User: One loop glutamate on my target, a DUF960 domain-containing protein from Eubacteriales, meets both chains of an antibody Fv. What surrounds it?

Target: MFDKTKYLTRGVQEQLTIPLQRALWEMIDLLTIEKDYLQIFELTQISESQIHILHRQEVPGFSSELSIHGNLQKEKLKIYVIDDGDYSTMLLAEEY

Starting Fv: VH: QITLKESGPTLVKPTQTLTLTCTVSGFSRTKYEIHWIRQPPGKALEWLGVIRRNDKIYYNAAFMSRLTITKDNSKNQVVLTMNNMDPVDTATYYCARMDPIDPSKYYWGQGTLVTVSS VL: DIQMTQSPSSLSASVGDRVTITCKASQDIYDDLAWYQQKPGKAPKLLIYDADKRATGVPDRFSGSGYGTDFTFTISSLQPEDIATYFCQQYFSYPYTFGQGTKLEIK

In silico complex, binder last:
């Protein structure tokens, strides 16, 4: 899962910097448990230079939190990464 | 149109096995999760189990010793089997498509009342 | 299992009143909470998902709020057709669990 062609939407391109996009993909790759087809990221701007990231999946249950340097254009942002077998897509939850 | 329809017996005797069929239309079952939920008269809904889009099946632990969920993808059907029925199992049984990506598009069947009595 | 505790169990109000129903989860479910309306003999109808988002076609008078463990459902101006049972559902983890419901009646 998440090992084939990777797509992202226009909304992701506009709202997330390339380093932040790479960080989210890397968090999925670093999972040691079985990956669910839906990966959920909740991003929150917690200071002028820090973004809090909540990464979770439903089955098997997993959640992890970390903070990184960066700036969001919005105070909060929900991101889905969905594996459809032949490809994976990163999108804003609002675009679904 | 997306529809789900539960079919099977409406009356079952104690100790018998209940078999309910969920027939889906307007979508391919293999691309979505199908959940089984029941509601005893005047009581809260109870989640029974799910078949996920990767065909993995999960049961509520409270029922898993008596439940089997199976599929027939050629007929777009999901089947619930519940052994050793008891009068407390009297409920309306639903199948539902619940989409964790877009929960605004939950689709429920109309439900079927199953009465368990002598 | 995540328990969903709903309050009140029943409620009587007049047309035009503001109605508030609460739901408390036994552990953090983030925003994975739905509110349903159910009329006798009918399947549940989804009103609110992700704690605060209205489902398609749901009137503006229905709203939700909350995050984590404490959630609120509000009808801003009660209408005669809103007579029903209302309940919450968590979809954070299996088994999915439901509140016991609030029976809403019009005076």
């Amino acid at each position: 899962m998440f090992d084939k062609t990777k797509y992202l939407t226009r909304g992701v391109q506009e709202q997330l910097t390339i380093p932040l996009q790479r960080a989210l993909w890397e968090m999925i790759d670093l999972l040691t448990i079985e990956k669910d087809y839906l990966q959920i990221f909740e991003l929150t701007q917690i200071s002028e230079s820090q973004i809090h990231i909540l990464h979770r999946q439903e089955v098997p249950g997993f959640s992890s939190e970390l903070s990184i340097h960066g700036n969001l254009q919005k105070e909060k942002l929900k991101i889905y990464v969905i594996d459809d077998g032949d490809y994976s897509t990163m999108l804003l939850a609002e675009e679904y | 149109q997306i529809t789900l329809k539960e079919s099977g017996p409406t009356l079952v005797k104690p100790t018998q096995t209940l078999t309910l069929t969920c027939t889906v239309s307007g979508f391919s079952r293999t691309k979505y999760e199908i959940h089984w939920i029941r509601q005893p008269p005047g009581k809260a809904l109870e989640w029974l189990g799910v078949i996920r889009r990767n065909d993995k099946i999960y049961y509520n632990a409270a029922f898993m010793s008596r439940l089997t969920i199976t599929k027939d993808n050629s007929k777009n059907q999901v089947v619930l089997t519940m052994n050793n029925m008891d009068p407390v199992d009297t409920a309306t049984y639903y199948c539902a498509r619940m989409d964790p990506i877009d929960p605004s598009k939950y689709y429920w069947g109309q439900g079927t009342l199953v009465t368990v009595s002598s | 299992d995540i328990q969903m505790t709903q309050s009140p169990s029943s409620l009587s109000a007049s047309v035009g009143d503001r109605v508030t129903i609460t739901c408390k989860a036994s552990q953090d479910i983030y925003d994975d909470l739905a509110w349903y309306q159910q009329k006798p003999g009918k399947a549940p109808k989804l009103l609110i998902y992700d704690a605060d988002k209205r489902a398609t076609g749901v009137p503006d008078r229905f709203s939700g709020s909350g995050y984590g463990t404490d959630f609120t459902f509000t009808i801003s101006s009660l209408q005669p057709e809103d007579i029903a049972t209302y309940f919450c559902q968590q979809y954070f983890s299996y088994p999915y669990t439901f509140g016991q419901g609030t029976k809403l009646e019009i005076k």

Reply: That is target Glu58, numbering sequentially along each chain rather than by an antibody scheme. The target site also offers acidic Glu34, Asp36, Glu42 and Asp84, basic Arg56 and Lys78, and a largely hydrophobic patch of Tyr37, Leu38, Tyr80, Ile82 and Tyr96. All structures and binding outcomes here are computed predictions, with no assay behind them.

User: Heavy-chain Lys56, in CDR-H2, forms a salt bridge with target Glu34. Is Lys56Val a good or bad idea for binding?

Reply: A bad idea; predicted binding drops sharply. The variant cannot be placed reliably on the target, so its contacts are unknown. Valine is short and neutral, and losing the charge pair is the likely cost.

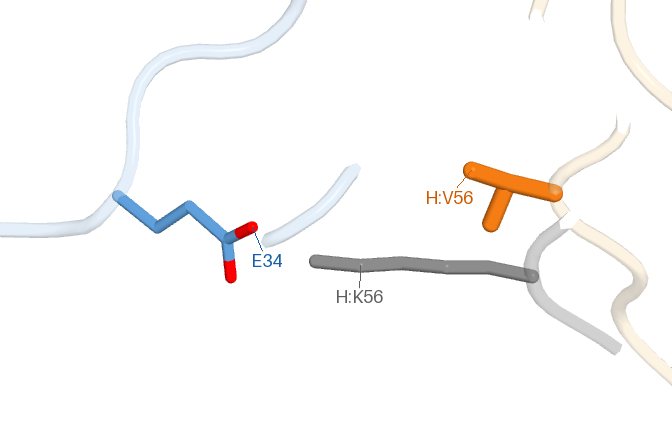
Heavy-chain Lys56Val near target Glu34, with the old side chain gray, the new one orange and the target blue. Only one of the repeated predictions is pictured each time, with dashes for its possible hydrogen bonds; the text counts only contacts that most of the models share.

User: Heavy-chain Arg52, also in CDR-H2, pairs with target Asp36 and Glu58 and rests against Tyr37 and Val59. After Arg52Trp, does the Fv bind more or less avidly?

Reply: Far less avidly, the prediction suggests, and no dependable bound arrangement emerges. Bulky, uncharged tryptophan presumably cannot replace an arginine that serves two acids. The starting design remains the running best.

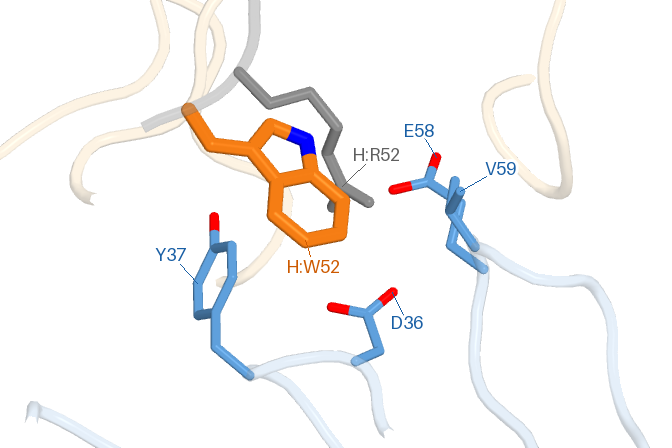
Heavy-chain Arg52Trp with target Asp36, Tyr37, Glu58 and Val59.

User: Heavy-chain Pro100, in CDR-H3, touches target Leu38. Does Pro100Lys make the Fv bind better?

Reply: Yes, predicted binding goes up a lot. Lysine keeps the contact with target Leu38, reaches Ile40 and Glu58, and forms a salt bridge with that glutamate. Its long hydrocarbon stem and charged tip seem to suit this mixed surface, despite the positive target Arg56 nearby. This variant becomes the running best.

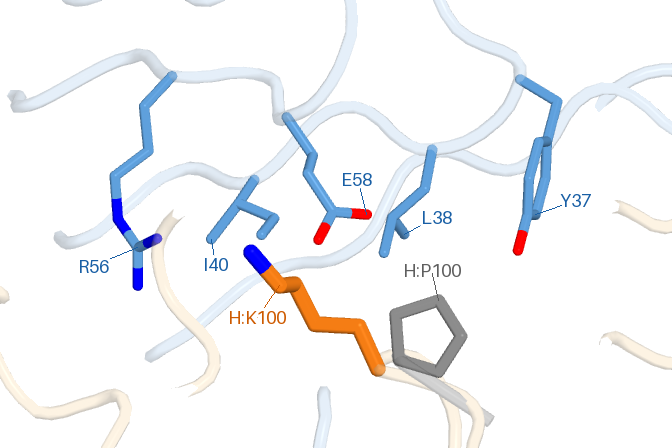
Heavy-chain Pro100Lys with target Tyr37, Leu38, Ile40, Arg56 and Glu58.

User: Next door, heavy-chain Ile101 now lies against target Tyr37, Leu38, Ile82 and Tyr96. Would Ile101Pro tighten or loosen the grip?

Reply: Tighten it, as modelled. Proline keeps those partners and recovers target Tyr80, which isoleucine touches in the starting design. Its compact ring may fit the patch while restraining the loop backbone. The running best now carries heavy-chain Pro100Lys+Ile101Pro.

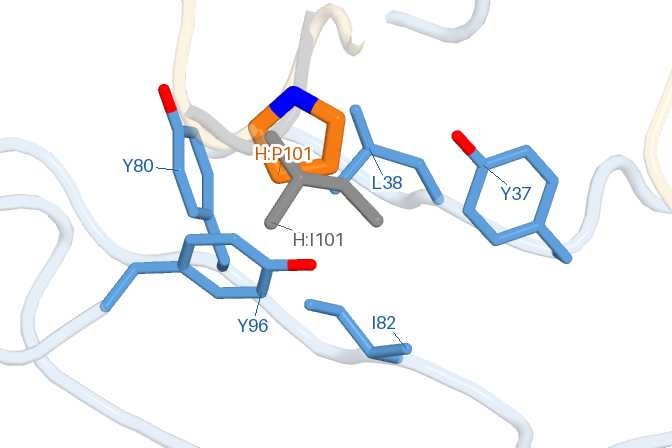
Heavy-chain Ile101Pro with target Tyr37, Leu38, Tyr80, Ile82 and Tyr96.

User: Heavy-chain Glu33, in CDR-H1, sits near the like charge of target Glu58. Will the target be bound less tightly after Glu33Asn?

Reply: No, about equally tightly, by prediction. Asparagine removes the charge and hydrogen bonds to target Tyr37, without a net benefit, so the repulsion may be mild. The running best keeps glutamate.

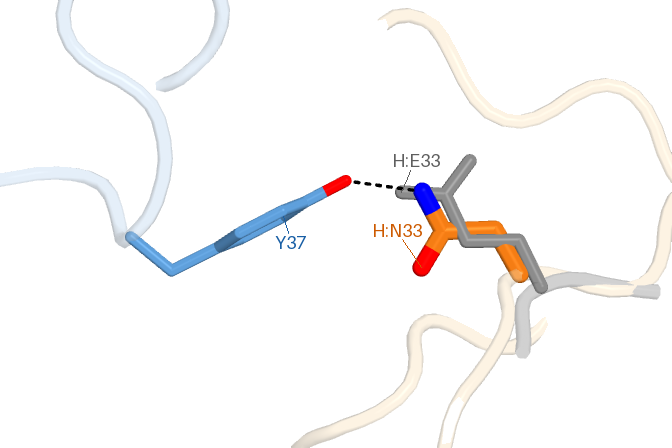
Heavy-chain Glu33Asn beside target Tyr37.

User: Heavy-chain Tyr58, in CDR-H2, leans on target Val59. Tyr58Pro: good idea or bad?

Reply: Bad; computed affinity falls steeply, so tyrosine stays. Proline still touches target Val59, but the interface shifts. Heavy-chain Glu33 and Asn54 pick up target Tyr37, while heavy-chain Pro101 loses target Ile82, and light-chain Tyr30 and Asp31 lose target Arg56. Proline may distort the backbone here, with effects that reach both chains.

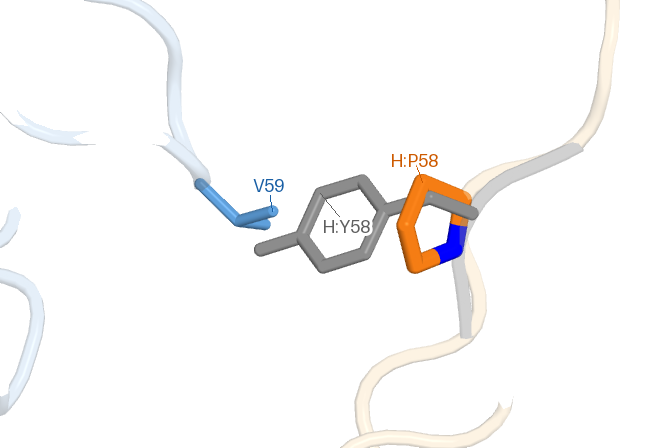
Heavy-chain Tyr58Pro near target Val59, with the old binder laid onto the new pose.

User: In the running best, heavy-chain Arg52 bridges target Asp36 and Glu58 and touches Val59. After Arg52Leu, is binding more or less avid?

Reply: Less avid, it seems from the prediction. Leucine only grazes target Val59 and makes neither salt bridge. Heavy-chain Lys100 gains a bridge to target Asp36, apparently too little to compensate, and the mutation is dropped.

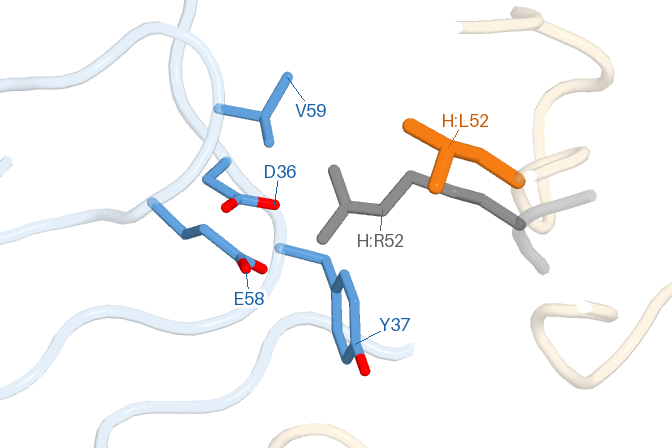
Heavy-chain Arg52Leu with target Asp36, Tyr37, Glu58 and Val59.

User: Does heavy-chain Arg52Tyr, putting a polar ring by those same two target acids, improve binding?

Reply: No, it is predicted to bind worse. Tyrosine hydrogen bonds to target Asp36 and sits against Asp36, Tyr37 and Val59. With tryptophan, leucine and tyrosine all falling short, the position probably needs its positive charge. Arginine stays.

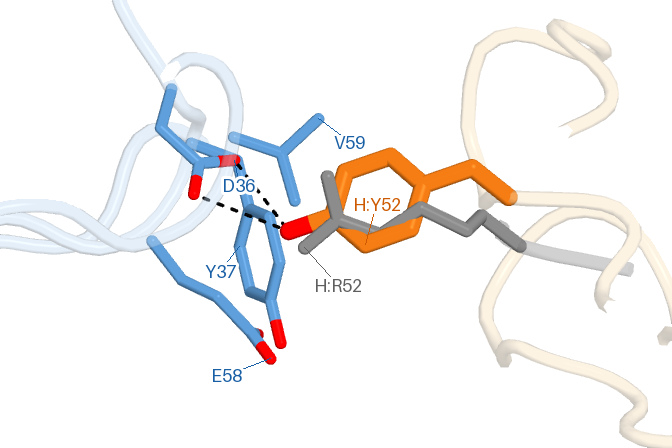
Heavy-chain Arg52Tyr with target Asp36, Tyr37, Glu58 and Val59.

User: Heavy-chain Lys100 lies along target Leu38 and pairs with Glu58, close to Arg56. Would Lys100Ser tighten or loosen the hold?

Reply: Loosen it greatly, in the model. Serine scarcely reaches target Leu38 or Glu58, and the salt bridge is gone. Like the original proline, it is short and neutral, which suggests that lysine's advantage lies in reach and charge. Lysine is retained.

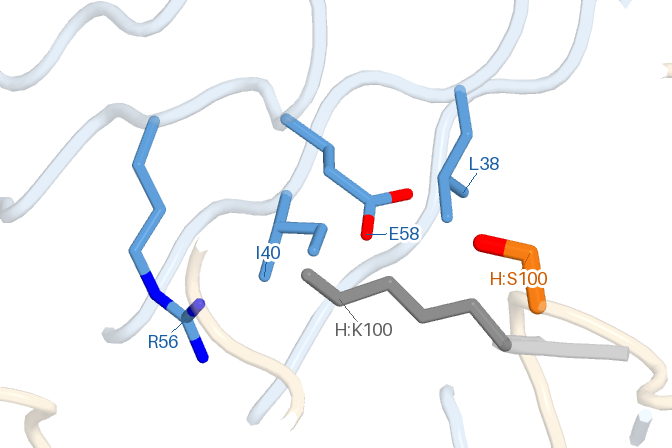
Heavy-chain Lys100Ser with target Leu38, Ile40, Arg56 and Glu58.

User: Light-chain Tyr30, in CDR-L1, contacts target Leu54 and Arg56 and hydrogen bonds to Ser63. Will the target be held less tightly after Tyr30Pro?

Reply: No, the expected hold is about equal. Proline keeps only target Arg56, while heavy-chain Asp99 gains a hydrogen bond to target Tyr96. The lost contacts may matter little, or the new bond may offset them. The running best is unchanged.

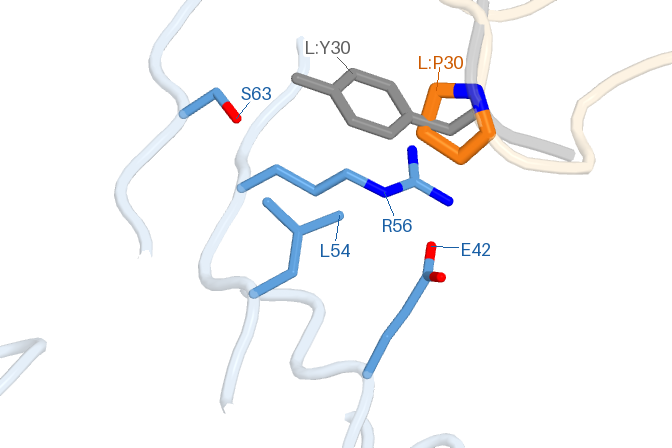
Light-chain Tyr30Pro with target Glu42, Leu54, Arg56 and Ser63.

User: Its neighbour, light-chain Asp31, forms salt bridges with target Arg56 and Lys78 but lies near Glu42. Is Asp31His a good or bad idea?

Reply: Neither, really; predicted binding holds steady. Histidine gives up both bridges, and instead touches and hydrogen bonds to target Glu42. Light-chain framework Tyr67 loses its bond to that glutamate, and heavy-chain Pro101 loses target Ile82. The new bond and relief from repulsion plausibly balance these losses. Aspartate stays.

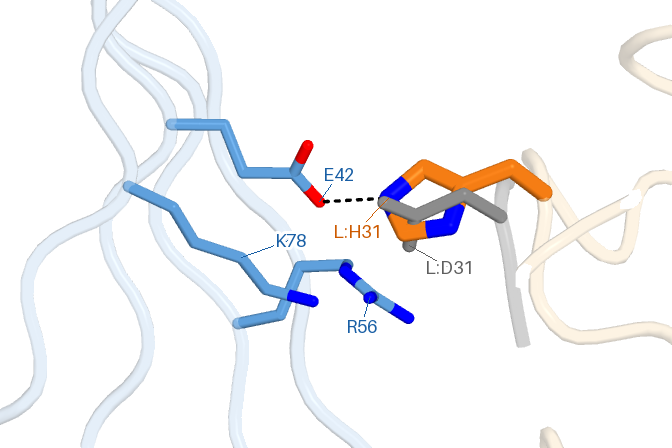
Light-chain Asp31His with target Glu42, Arg56 and Lys78.

User: Heavy-chain Pro101 nestles among target Tyr37, Leu38, Tyr80, Ile82 and Tyr96. After Pro101Phe, does the Fv bind more or less avidly?

Reply: Much less avidly, as computed. Phenylalanine touches the same residues, so the contacts do not explain the drop. Proline beating both isoleucine and phenylalanine hints that small size or backbone restraint matters, and it remains in place.

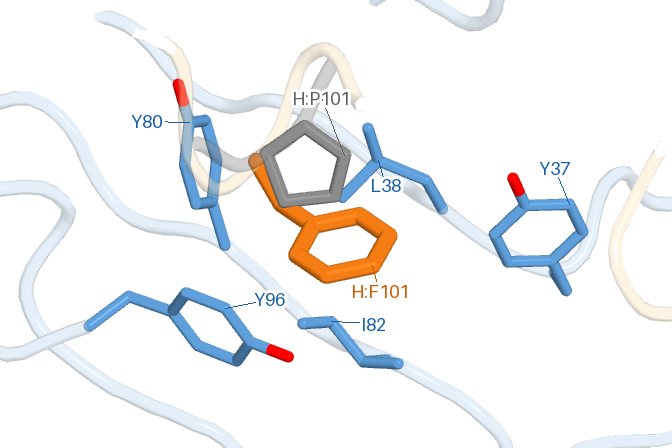
Heavy-chain Pro101Phe with target Tyr37, Leu38, Tyr80, Ile82 and Tyr96.

User: Light-chain Phe92, in CDR-L3, just brushes target Arg56 and Glu58. Does Phe92Gln make binding better?

Reply: No, predicted binding stays about the same. Glutamine makes only glancing contact with target Glu58. Neither side chain seems engaged enough to matter much, and the mutation is not kept.

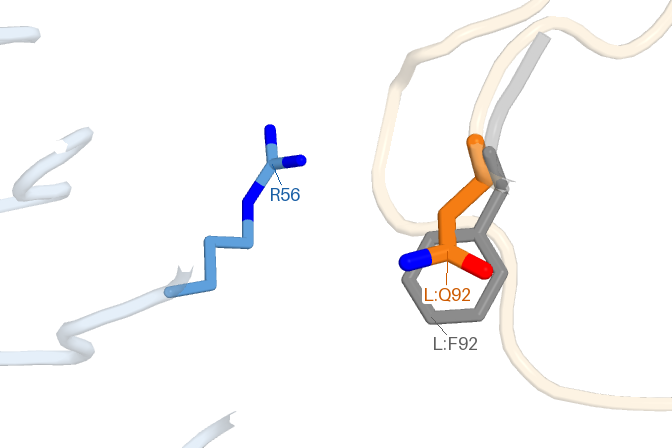
Light-chain Phe92Gln beside target Arg56.

User: Heavy-chain Arg53, in CDR-H2, rests on target Tyr37, pairs with Asp84 and hydrogen bonds to target Tyr96. Would Arg53Trp tighten or loosen the grip?

Reply: Likely neither, going by the prediction. Tryptophan loses the polar links but lies against target Met1 and Tyr37. Heavy-chain Lys31 also meets target Tyr37, and heavy-chain Asp99 engages target Tyr96, so the new contacts may repay the loss. The running best keeps arginine.

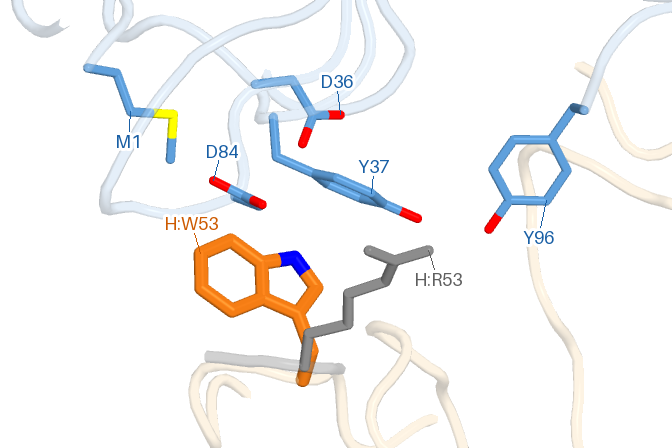
Heavy-chain Arg53Trp with target Met1, Asp36, Tyr37, Asp84 and Tyr96.

User: Heavy-chain Met98, in CDR-H3, has no consistent contact with the target. Will the target be bound less tightly after Met98Ser?

Reply: Yes, far less tightly, the model predicts. Serine has no stable target contact either, so direct contacts cannot account for this. Heavy-chain Lys100 gains a backbone hydrogen bond to target Tyr96 and is no longer close to target Arg56, hinting at a rearranged loop. Methionine may support the loop from within, and it stays.

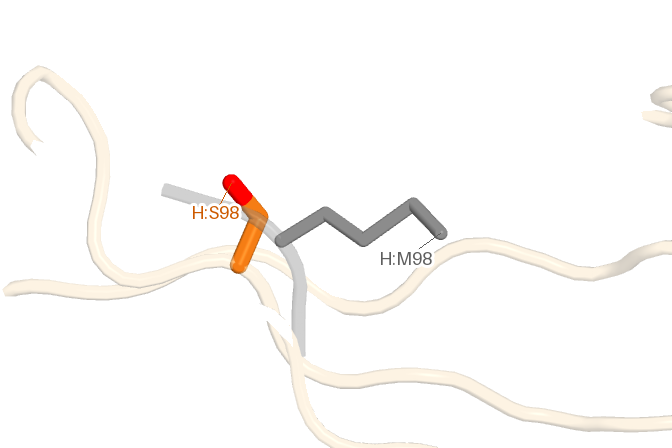
Heavy-chain Met98Ser, with no target residue close enough to be drawn.

User: Back at heavy-chain Glu33, near the negative charge of target Glu58, is Glu33Leu a good or bad idea?

Reply: A bad idea; expected binding drops, and glutamate stays. Leucine settles against target Tyr37, but its side chain cannot hydrogen bond. Since asparagine removes the same charge without harm, the position probably prefers a polar residue.

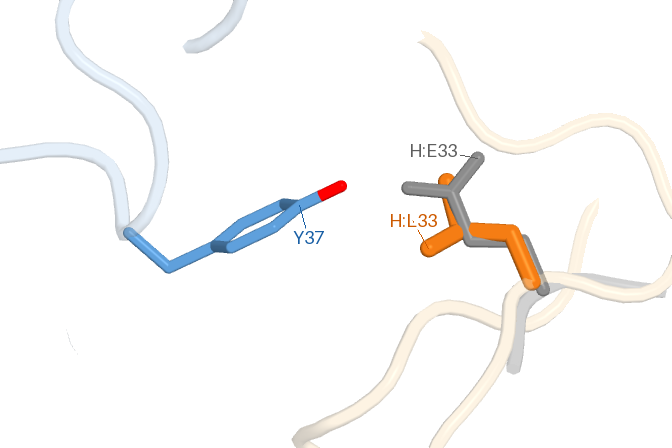
Heavy-chain Glu33Leu beside target Tyr37.

User: Which design comes out best overall?

Reply: The variant with heavy-chain Pro100Lys+Ile101Pro and an unchanged light chain. It is predicted to bind far better than the start, and its interface is modelled with confidence.

Final Fv: VH: QITLKESGPTLVKPTQTLTLTCTVSGFSRTKYEIHWIRQPPGKALEWLGVIRRNDKIYYNAAFMSRLTITKDNSKNQVVLTMNNMDPVDTATYYCARMDKPDPSKYYWGQGTLVTVSS VL: DIQMTQSPSSLSASVGDRVTITCKASQDIYDDLAWYQQKPGKAPKLLIYDADKRATGVPDRFSGSGYGTDFTFTISSLQPEDIATYFCQQYFSYPYTFGQGTKLEIK

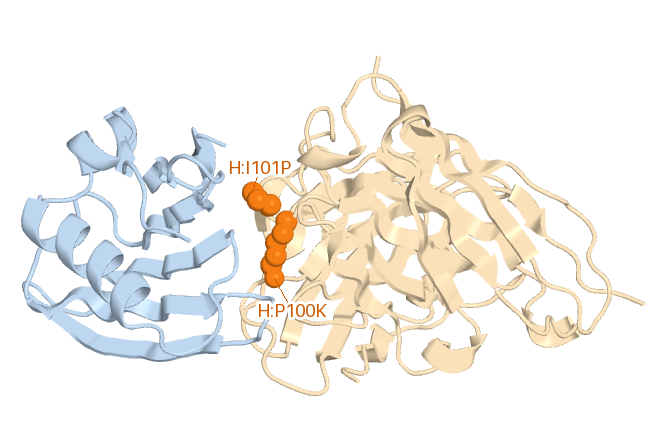
The whole final complex, target pale blue and binder pale orange, with the heavy-chain Pro100Lys+Ile101Pro side chains as orange spheres.

User: What does this target want from a binder?

Reply: The predictions favor long, positive side chains facing its acidic loops: heavy-chain Arg52 for target Asp36 and Glu58, heavy-chain Lys56 for target Glu34, and heavy-chain Lys100 for target Glu58. On the hydrophobic patch they favor compact, rigid heavy-chain Pro101. They also favor keeping heavy-chain Tyr58 against target Val59, a polar residue at heavy-chain position 33, and heavy-chain Met98 despite its lack of steady contact.

Light-chain positions 30, 31 and 92 and heavy-chain position 53 look more tolerant, though each is judged on one mutation. Light-chain Asp32 and Asp50 pair with target Arg56 and Lys78 respectively, and light-chain Tyr94 and Tyr96 touch target Glu58, but their importance is untested.

On the heavy chain, the predictions argue against neutral replacements at 52, 56 or 100, a large aromatic at 101, proline at 58, leucine at 33 and serine at 98.